Reading a nanobody interface with a Streptomyces DUF1398 protein

A glutamine stands on a helix of the target, a DUF1398 family protein from Streptomyces, with leucines and an isoleucine beside it. The binder, a 115-residue nanobody, lies across this helix and the nearby strands. All structures and binding outcomes here are computed predictions, not laboratory measurements.

Target sequence: MNETDAISHLQVALERGAAVRPKVGGFPHLAESLHRAGVSHCRMAVPSNAFLYLTERGNVVVQGEPLVTGFAAAPPFDRAGLIAALRADQAGETTFPEFVRGCWNAGIV

Starting nanobody: QVQLQESGGGLVQAGGSLRLSCAASGSVSSIGLLTWYRQAPGKQREWVATMYYNGNTRYASSVEGRFTLSRDNAKNTVYLQMNSLKPEDTAVYYCNLIYGFGSYWGQGTQVTVSS

Here is the predicted structure of the unmutated complex.
Amino acid sequence: MNETDAISHLQVALERGAAVRPKVGGFPHLAESLHRAGVSHCRMAVPSNAFLYLTERGNVVVQGEPLVTGFAAAPPFDRAGLIAALRADQAGETTFPEFVRGCWNAGIV
Amino acid sequence: QVQLQESGGGLVQAGGSLRLSCAASGSVSSIGLLTWYRQAPGKQREWVATMYYNGNTRYASSVEGRFTLSRDNAKNTVYLQMNSLKPEDTAVYYCNLIYGFGSYWGQGTQVTVSS
């Protein structure tokens, strides 16, 4: 069974990624840190708040509380809004759920 | 900014029961992926059980049938009901939560099963 191996590997990778990133976290820094720690890909489905982590030991899906259930049209892409959400997260001004909401409001799926 | 707190450990006779709790607080809105581990003195930490967001559970073969996971979503708390306890269940029990891009650990709670 690779399930427990994959979860354990992901735990180590996330912990290593957090240890090396700047105190004020940004999404690009997190992605690079995860890659260096052995998570080859990380994809997030923003409206469903679902993460897919591709690790050397297998793939792990981590589900959070969905922002959207049922039908909802994605908002139009809002480049300025996305940049604002990214900058607020990099500055430590938002929690993770607030950051995800900001991405959704900017049209990121 | 997520904190986990285990509780419910203690001393119990073989054959007895305990219920452990893992409560999540801080910047957390749900229990994404929560795993119980245990570590006996001088041994490596071993996987015990996992609860997924949808409520599905998986157990190590050594505890299946004796241990049961449950949760209270309003309290962001997962419980580990441990029945038919054996001396080899003696360990410090730790919970881990994967939430968003983070992996978080509690401080652990001691379980001691006397013969």
């Amino acid at each position: 069974m690779n399930e427990t191996d994959a979860i354990s590997h992901l735990q180590v990778a996330l912990e290593r990624g957090a240890a090396v990133r700047p105190k004020v976290g940004g999404f690009p820094h997190l992605a690079e840190s995860l890659h260096r720690a052995g998570v080859s890909h990380c994809r997030m489905a923003v409206p469903s708040n679902a993460f897919l982590y591709l690790t050397e030991r297998g793939n792990v899906v981590v589900q959070g509380e969905p922002l959207v259930t049922g039908f909802a049209a994605a908002p139009p892409f809002d480049r300025a809004g996305l940049i604002a959400a990214l900058r607020a997260d990099q500055a430590g001004e938002t929690t993770f759920p607030e950051f995800v909401r900001g991405c959704w409001n900017a049209g990121i799926v | 900014q997520v904190q986990l707190q285990e509780s419910g450990g203690g001393l119990v006779q073989a054959g007895g029961s305990l219920r452990l709790s893992c409560a999540a607080s801080g910047s957390v809105s749900s229990i994404g992926l929560l795993t119980w581990y245990r570590q006996a003195p001088g041994k490596q930490r071993e996987w015990v059980a996992t609860m997924y967001y949808n409520g599905n559970t998986r157990y190590a073969s050594s505890v299946e049938g004796r241990f049961t996971l449950s949760r209270d979503n309003a309290k962001n708390t997962v419980y580990l009901q441990m029945n038919s306890l054996k001396p080899e269940d003696t360990a410090v029990y730790y919970c881990n939560l994967i939430y968003g891009f983070g992996s978080y650990w509690g401080q652990g709670t001691q379980v001691t099963v006397s013969s």

Numbering is sequential along each chain and follows no antibody scheme. Each candidate makes one replacement in the working design, the best nanobody so far, and is compared with it.

Problem. What is the predicted binding consequence of changing the binder's Ser103 to Ala, in CDR3?

Solution. None. Serine rests against the target's Gln11, Leu14 and Glu15 and hydrogen-bonds to Glu15. Alanine loses Glu15 but still touches the other two, which suggests the hydroxyl is dispensable. The working design keeps serine.

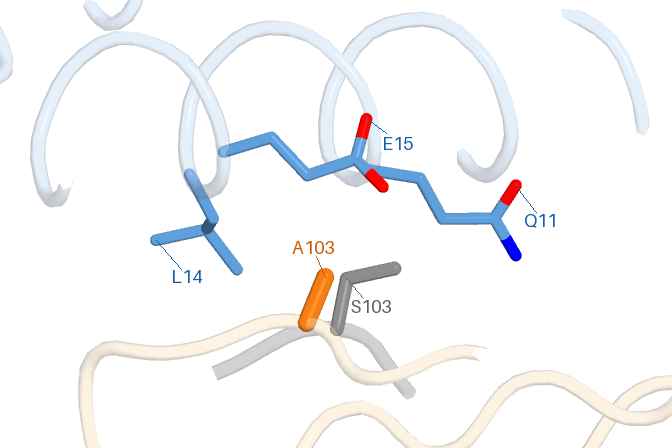
Ser103 to Ala beside the target's Gln11, Leu14 and Glu15, with the old side chain gray, the new one orange and target residues blue. The close-ups each come from a single predicted structure, whose polar contacts are dashed; the text goes by what most predictions agree on, which may be fewer bonds.

Problem. Is Ile98 to Arg, in CDR3, a neutral change for binding?

Solution. No, it is predicted to be severely detrimental. Isoleucine nestles among the target's Leu10, Gln11, Leu14 and Val62, whereas the arginine candidate cannot be placed on the target reliably. This largely nonpolar patch probably cannot accommodate a long, charged side chain. Isoleucine stays.

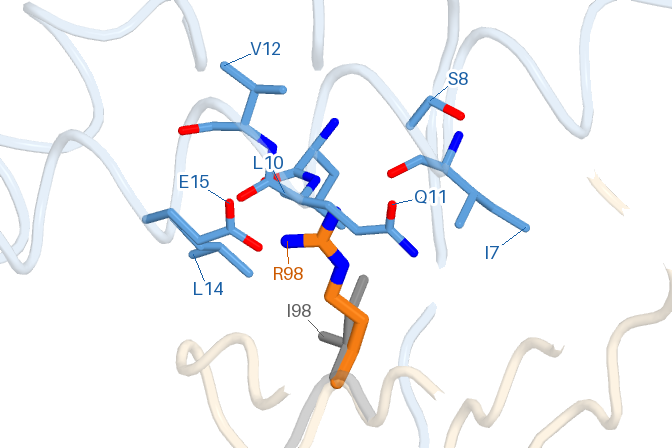
Ile98 to Arg, laid onto the earlier pose, near the target's Leu10, Gln11 and Leu14.

Problem. Does Ser103 to Asp undermine what the working design does well?

Solution. Yes, predicted binding falls steeply. Serine's contacts along the helix give way to no dependable binding arrangement. Since alanine is tolerated, the likely trouble is a negative charge brought next to the target's Glu15 and nonpolar Leu14. The replacement is dropped.

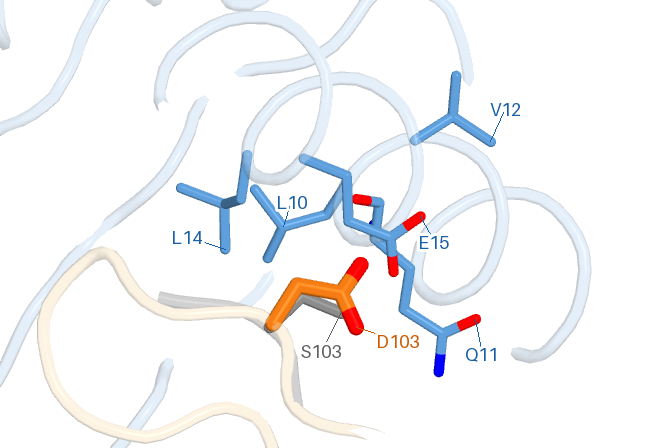
Ser103 to Asp, laid onto the earlier pose, near the target's Gln11, Leu14 and Glu15.

Problem. How would binding shift if CDR3 took on Gly102 to Asn?

Solution. It is predicted to weaken. Glycine only grazes the target's Leu14. Asparagine adds a hydrogen bond to the target's Arg21, but the neighboring binder residue Phe101 loses touch with the target's Tyr53. The loop may depend on glycine's backbone freedom, and glycine remains.

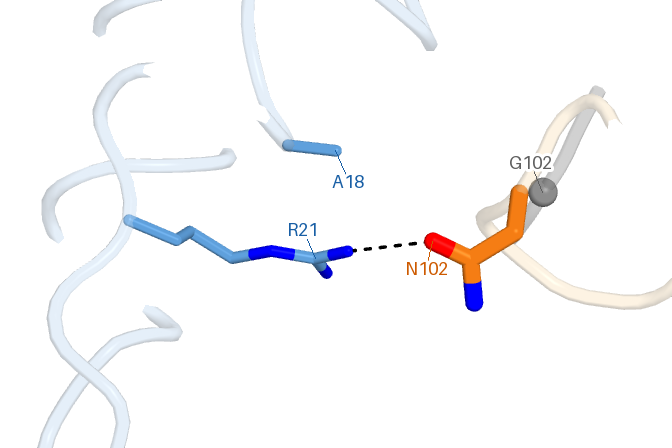
Gly102 to Asn with the target's Ala18 and Arg21.

Problem. Does Arg58 to Lys, in CDR2, hurt or help binding?

Solution. Neither, according to the prediction. Both positively charged side chains lie against the target's Glu3 and form a salt bridge with it, so the interface changes little. The working design retains arginine.

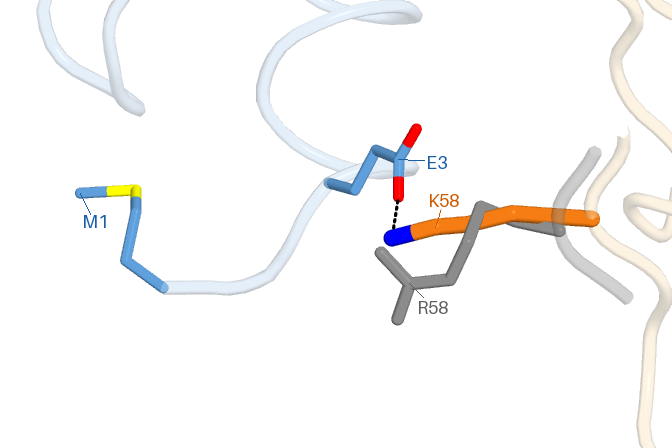
Arg58 to Lys with the target's Met1 and Glu3.

Problem. Which word describes the predicted binding consequence of Gly102 to Trp?

Solution. Decline. Tryptophan reaches the target's Phe96, which glycine does not, and the binder's Tyr99 and Trp105 also gain contacts. However, hydrogen bonds vanish between the binder's Ser30 and the target's Glu65 backbone, and between the binder's Tyr37 and the target's Gln11. With polar and aromatic replacements both faring worse, this position seems to prefer glycine, which stays.

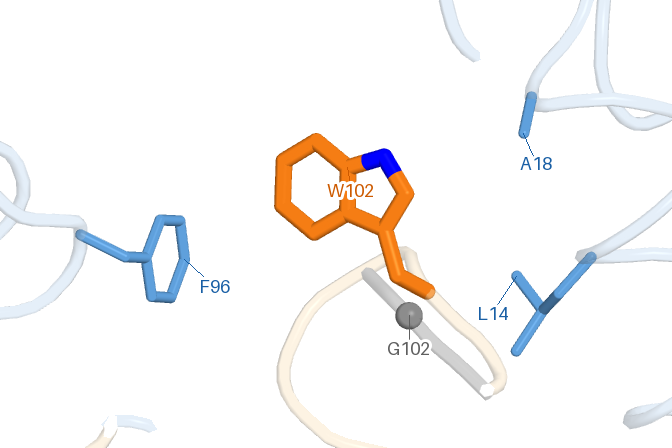
Gly102 to Trp with the target's Leu14, Ala18 and Phe96.

Problem. Is Gly100 to Val, in CDR3, neutral as far as binding goes?

Solution. Yes, it is predicted to be neutral. Valine keeps glycine's backbone hydrogen bond to the target's Tyr53 and adds nonpolar contact with the target's Phe51 and Phe96. Meanwhile the binder's Ser27 and Ser30 part from the target's Thr95 and Glu65, respectively, perhaps canceling the gain. Valine is not adopted.

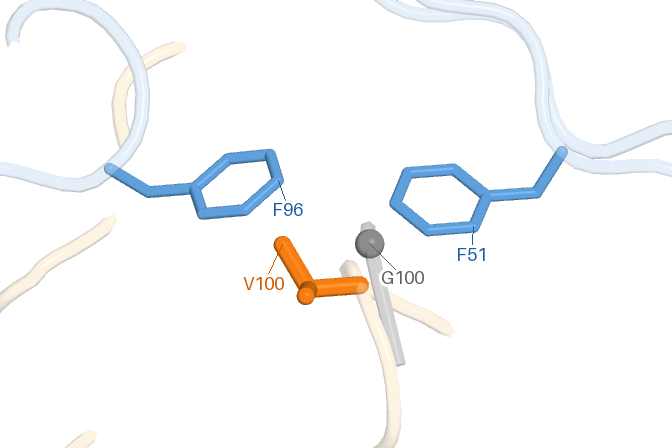
Gly100 to Val with the target's Phe51 and Phe96.

Problem. Does Leu33 to Arg, in CDR1, undermine the working design's hold on the target?

Solution. Yes, the predicted loss is large. Leucine sits against the target's Ile7 and Val62, while the arginine candidate yields no trustworthy complex. As at position 98, burying a charge against hydrocarbon side chains is the likely cost. Leucine is kept.

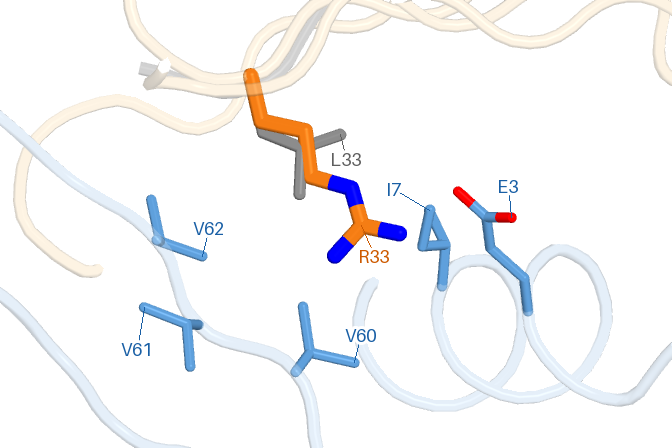
Leu33 to Arg, laid onto the earlier pose, near the target's Glu3, Ile7, Val60 and Val62.

Problem. How would binding shift with Ser30 to Asn, in CDR1?

Solution. It is not expected to shift appreciably. Asparagine preserves serine's contact with the target's Glu65, including the hydrogen bond to its backbone, and also touches Gly64. Either small polar residue apparently suits this target loop. Serine stays.

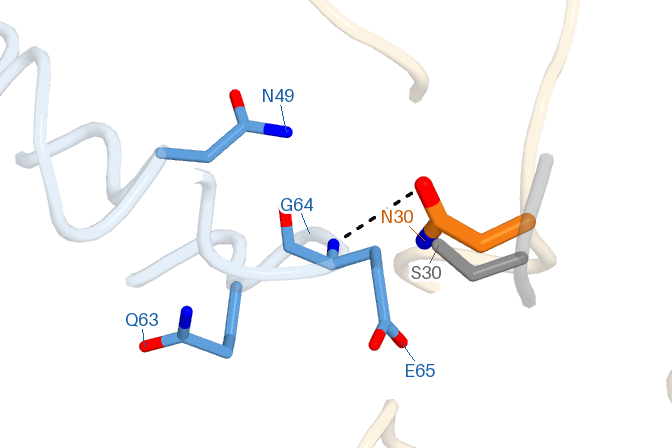
Ser30 to Asn with the target's Gln63, Gly64 and Glu65.

Problem. Does Gly32 to Asn, in CDR1, hurt or help binding?

Solution. It is predicted to help. Glycine scarcely reaches the target's Val62 and Gln63, whereas asparagine settles against Gln63, plausibly filling a gap beside a polar neighbor. The binder's Ser30 loses the target's Glu65, and its Gly100 loses the hydrogen bond to the target's Tyr53, so contacts explain the gain only partly. This candidate becomes the working design.

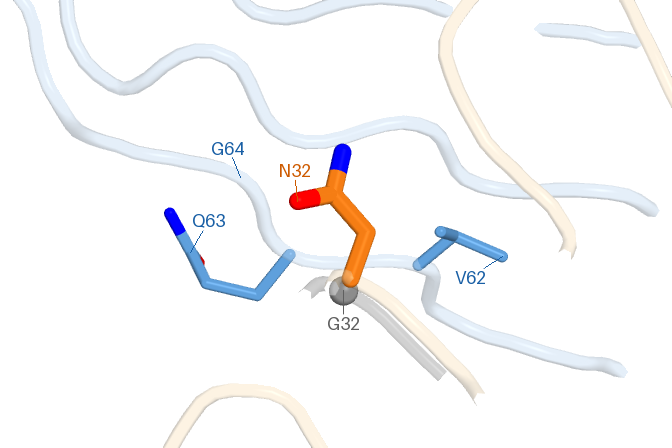
Gly32 to Asn with the target's Val62, Gln63 and Gly64.

Problem. What does Thr35 to Phe, in CDR1, do to predicted binding?

Solution. Decline. Threonine only brushes the target's Ile7 and Gln11. Phenylalanine presses on Ile7, but the binder's Leu33 and Tyr52 lose that residue, and its Tyr37 no longer rests on Gln11. The ring appears to crowd out its neighbors. Threonine remains.

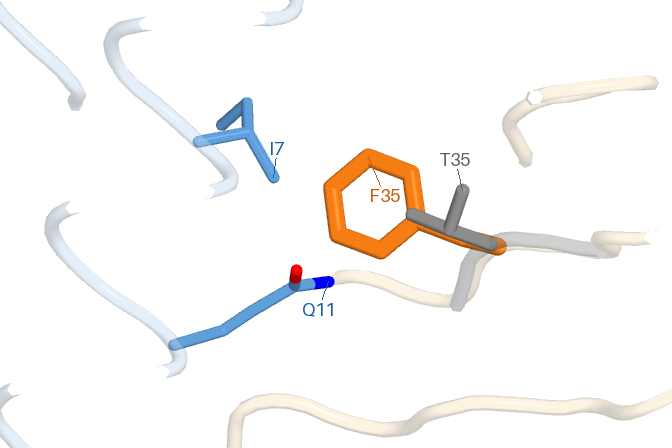
Thr35 to Phe with the target's Ile7 and Gln11.

Problem. Is Arg58 to Tyr a neutral change for binding?

Solution. Yes, the prediction is about level. Tyrosine gives up the salt bridge and hardly meets the target's Glu3, while the binder's Tyr52 trades contact with the target's Ile7 for Glu3. Since lysine and tyrosine are both tolerated, the charge pair seems optional. Arginine stays.

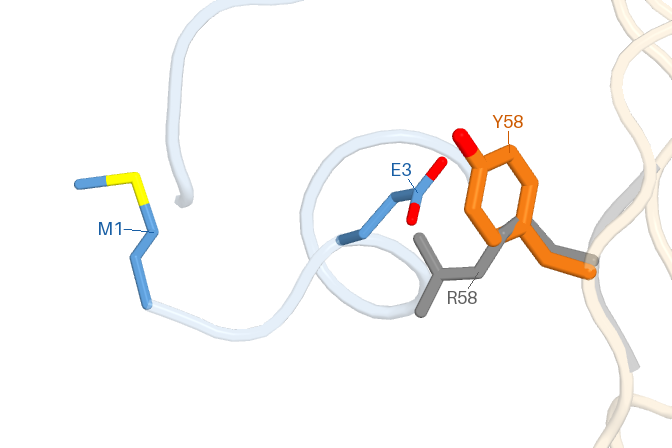
Arg58 to Tyr with the target's Met1 and Glu3.

Problem. Does Tyr99 to Leu, in CDR3, undermine what the working design does well?

Solution. Yes, predicted binding drops sharply. Tyrosine lies against the target's Phe96, but leucine finds no lasting contact, and the binder's Ser103 stops resting on the target's Gln11 and Glu15. New contacts elsewhere, including a hydrogen bond from the binder's Tyr37 to the target's Ser8, do not compensate. The aromatic ring may help position CDR3, and it is retained.

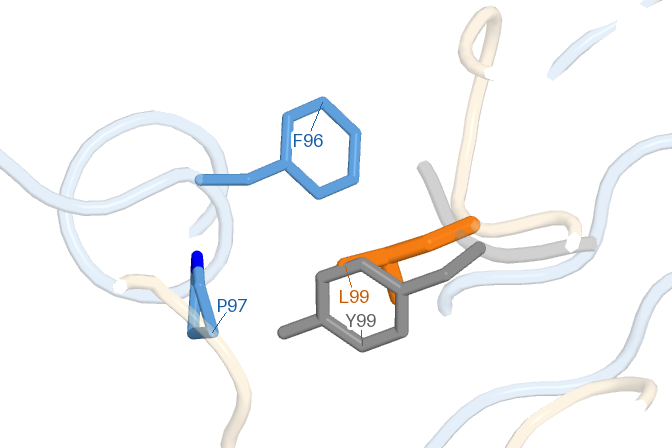
Tyr99 to Leu with the target's Phe96 and Pro97.

Problem. How would binding shift if the working design, now carrying Asn32, took on Ser103 to Ala?

Solution. It is predicted to strengthen. Alanine again gives up the target's Glu15 and keeps Gln11 and Leu14. This time the binder's Thr35 gains a hydrogen bond to Gln11, though its Leu33 loses the target's Ile7. The smaller side chain may let the binder seat differently on the helix, and its value evidently depends on the surrounding sequence. This candidate becomes the working design.

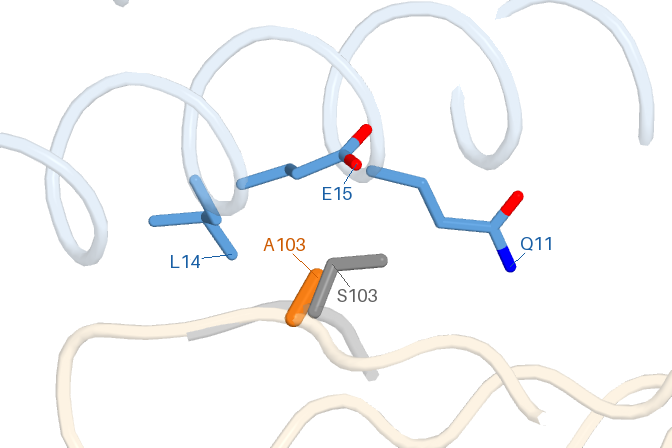
Ser103 to Ala with the target's Gln11, Leu14 and Glu15.

Problem. Does Phe101 to Val, in CDR3, hurt or help binding?

Solution. It is predicted to hurt. Phenylalanine spans the target's Leu30, Phe51, Phe96 and Phe99, but valine reaches only Leu30 and Phi51's side of that cluster. The binder's Leu33 and Tyr99 regain contacts, yet valine is probably too small to fill this aromatic pocket. Phenylalanine stays.

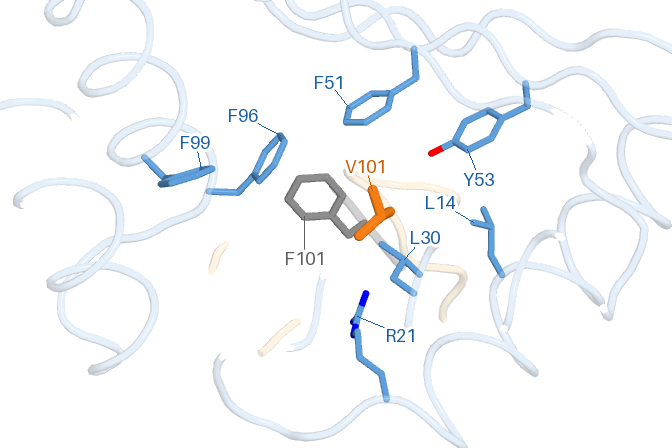
Phe101 to Val with the target's Leu30, Phe51, Phe96 and Phe99.

Problem. Which word describes the predicted binding consequence of Asn96 to Gln, in CDR3?

Solution. Decline, and a large one. Both amides touch and hydrogen-bond to the target's Gln11. With glutamine, however, the binder's Thr35 loses its hydrogen bond to Gln11 and its Ala103 loses contact there too. The extra methylene probably disturbs a closely fitted network. Asparagine is kept.

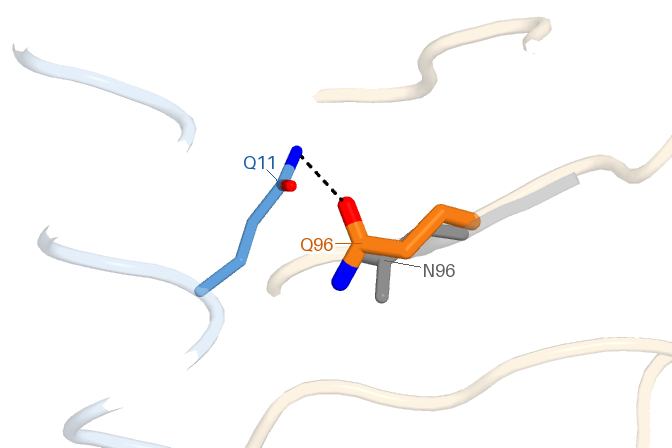
Asn96 to Gln with the target's Gln11.

The best design overall carries Gly32 to Asn and Ser103 to Ala. Its predicted binding is far better than that of the starting nanobody, and its modelled interface is moderately confident.

Final nanobody: QVQLQESGGGLVQAGGSLRLSCAASGSVSSINLLTWYRQAPGKQREWVATMYYNGNTRYASSVEGRFTLSRDNAKNTVYLQMNSLKPEDTAVYYCNLIYGFGAYWGQGTQVTVSS

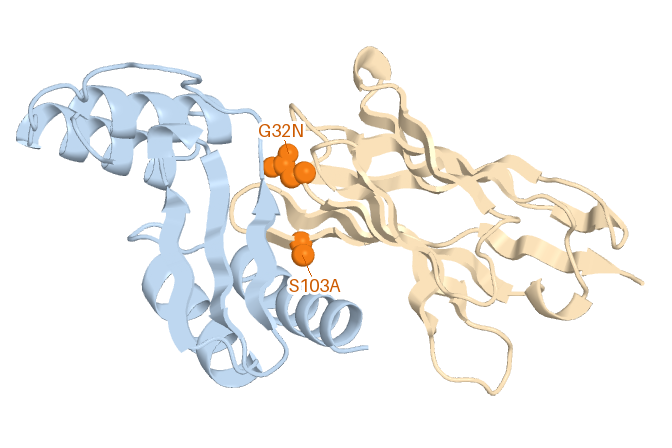
The final complex, with the target pale blue, the binder pale orange and the side chains that differ from the start as orange spheres.

The predictions favor a binder that surrounds the target's Gln11 with well-fitted hydrogen-bonding groups, here Thr35, Tyr37 and Asn96, with a small, uncharged Ala103 alongside. They favor nonpolar Ile98 and Leu33 against the patch formed by the target's Leu10, Leu14 and Val62, and a large aromatic Phe101 in its phenylalanine-rich pocket. The binder's Asn32 suits the target's Gln63, while tyrosine at binder position 99 and glycine at 102 are worth preserving. Binder positions 30, 58 and 100 tolerate the alternatives tried. The predictions disfavor positive charge at 33 or 98, negative charge at 103, a bulky ring at 35, a smaller side chain at 101 and a longer amide at 96.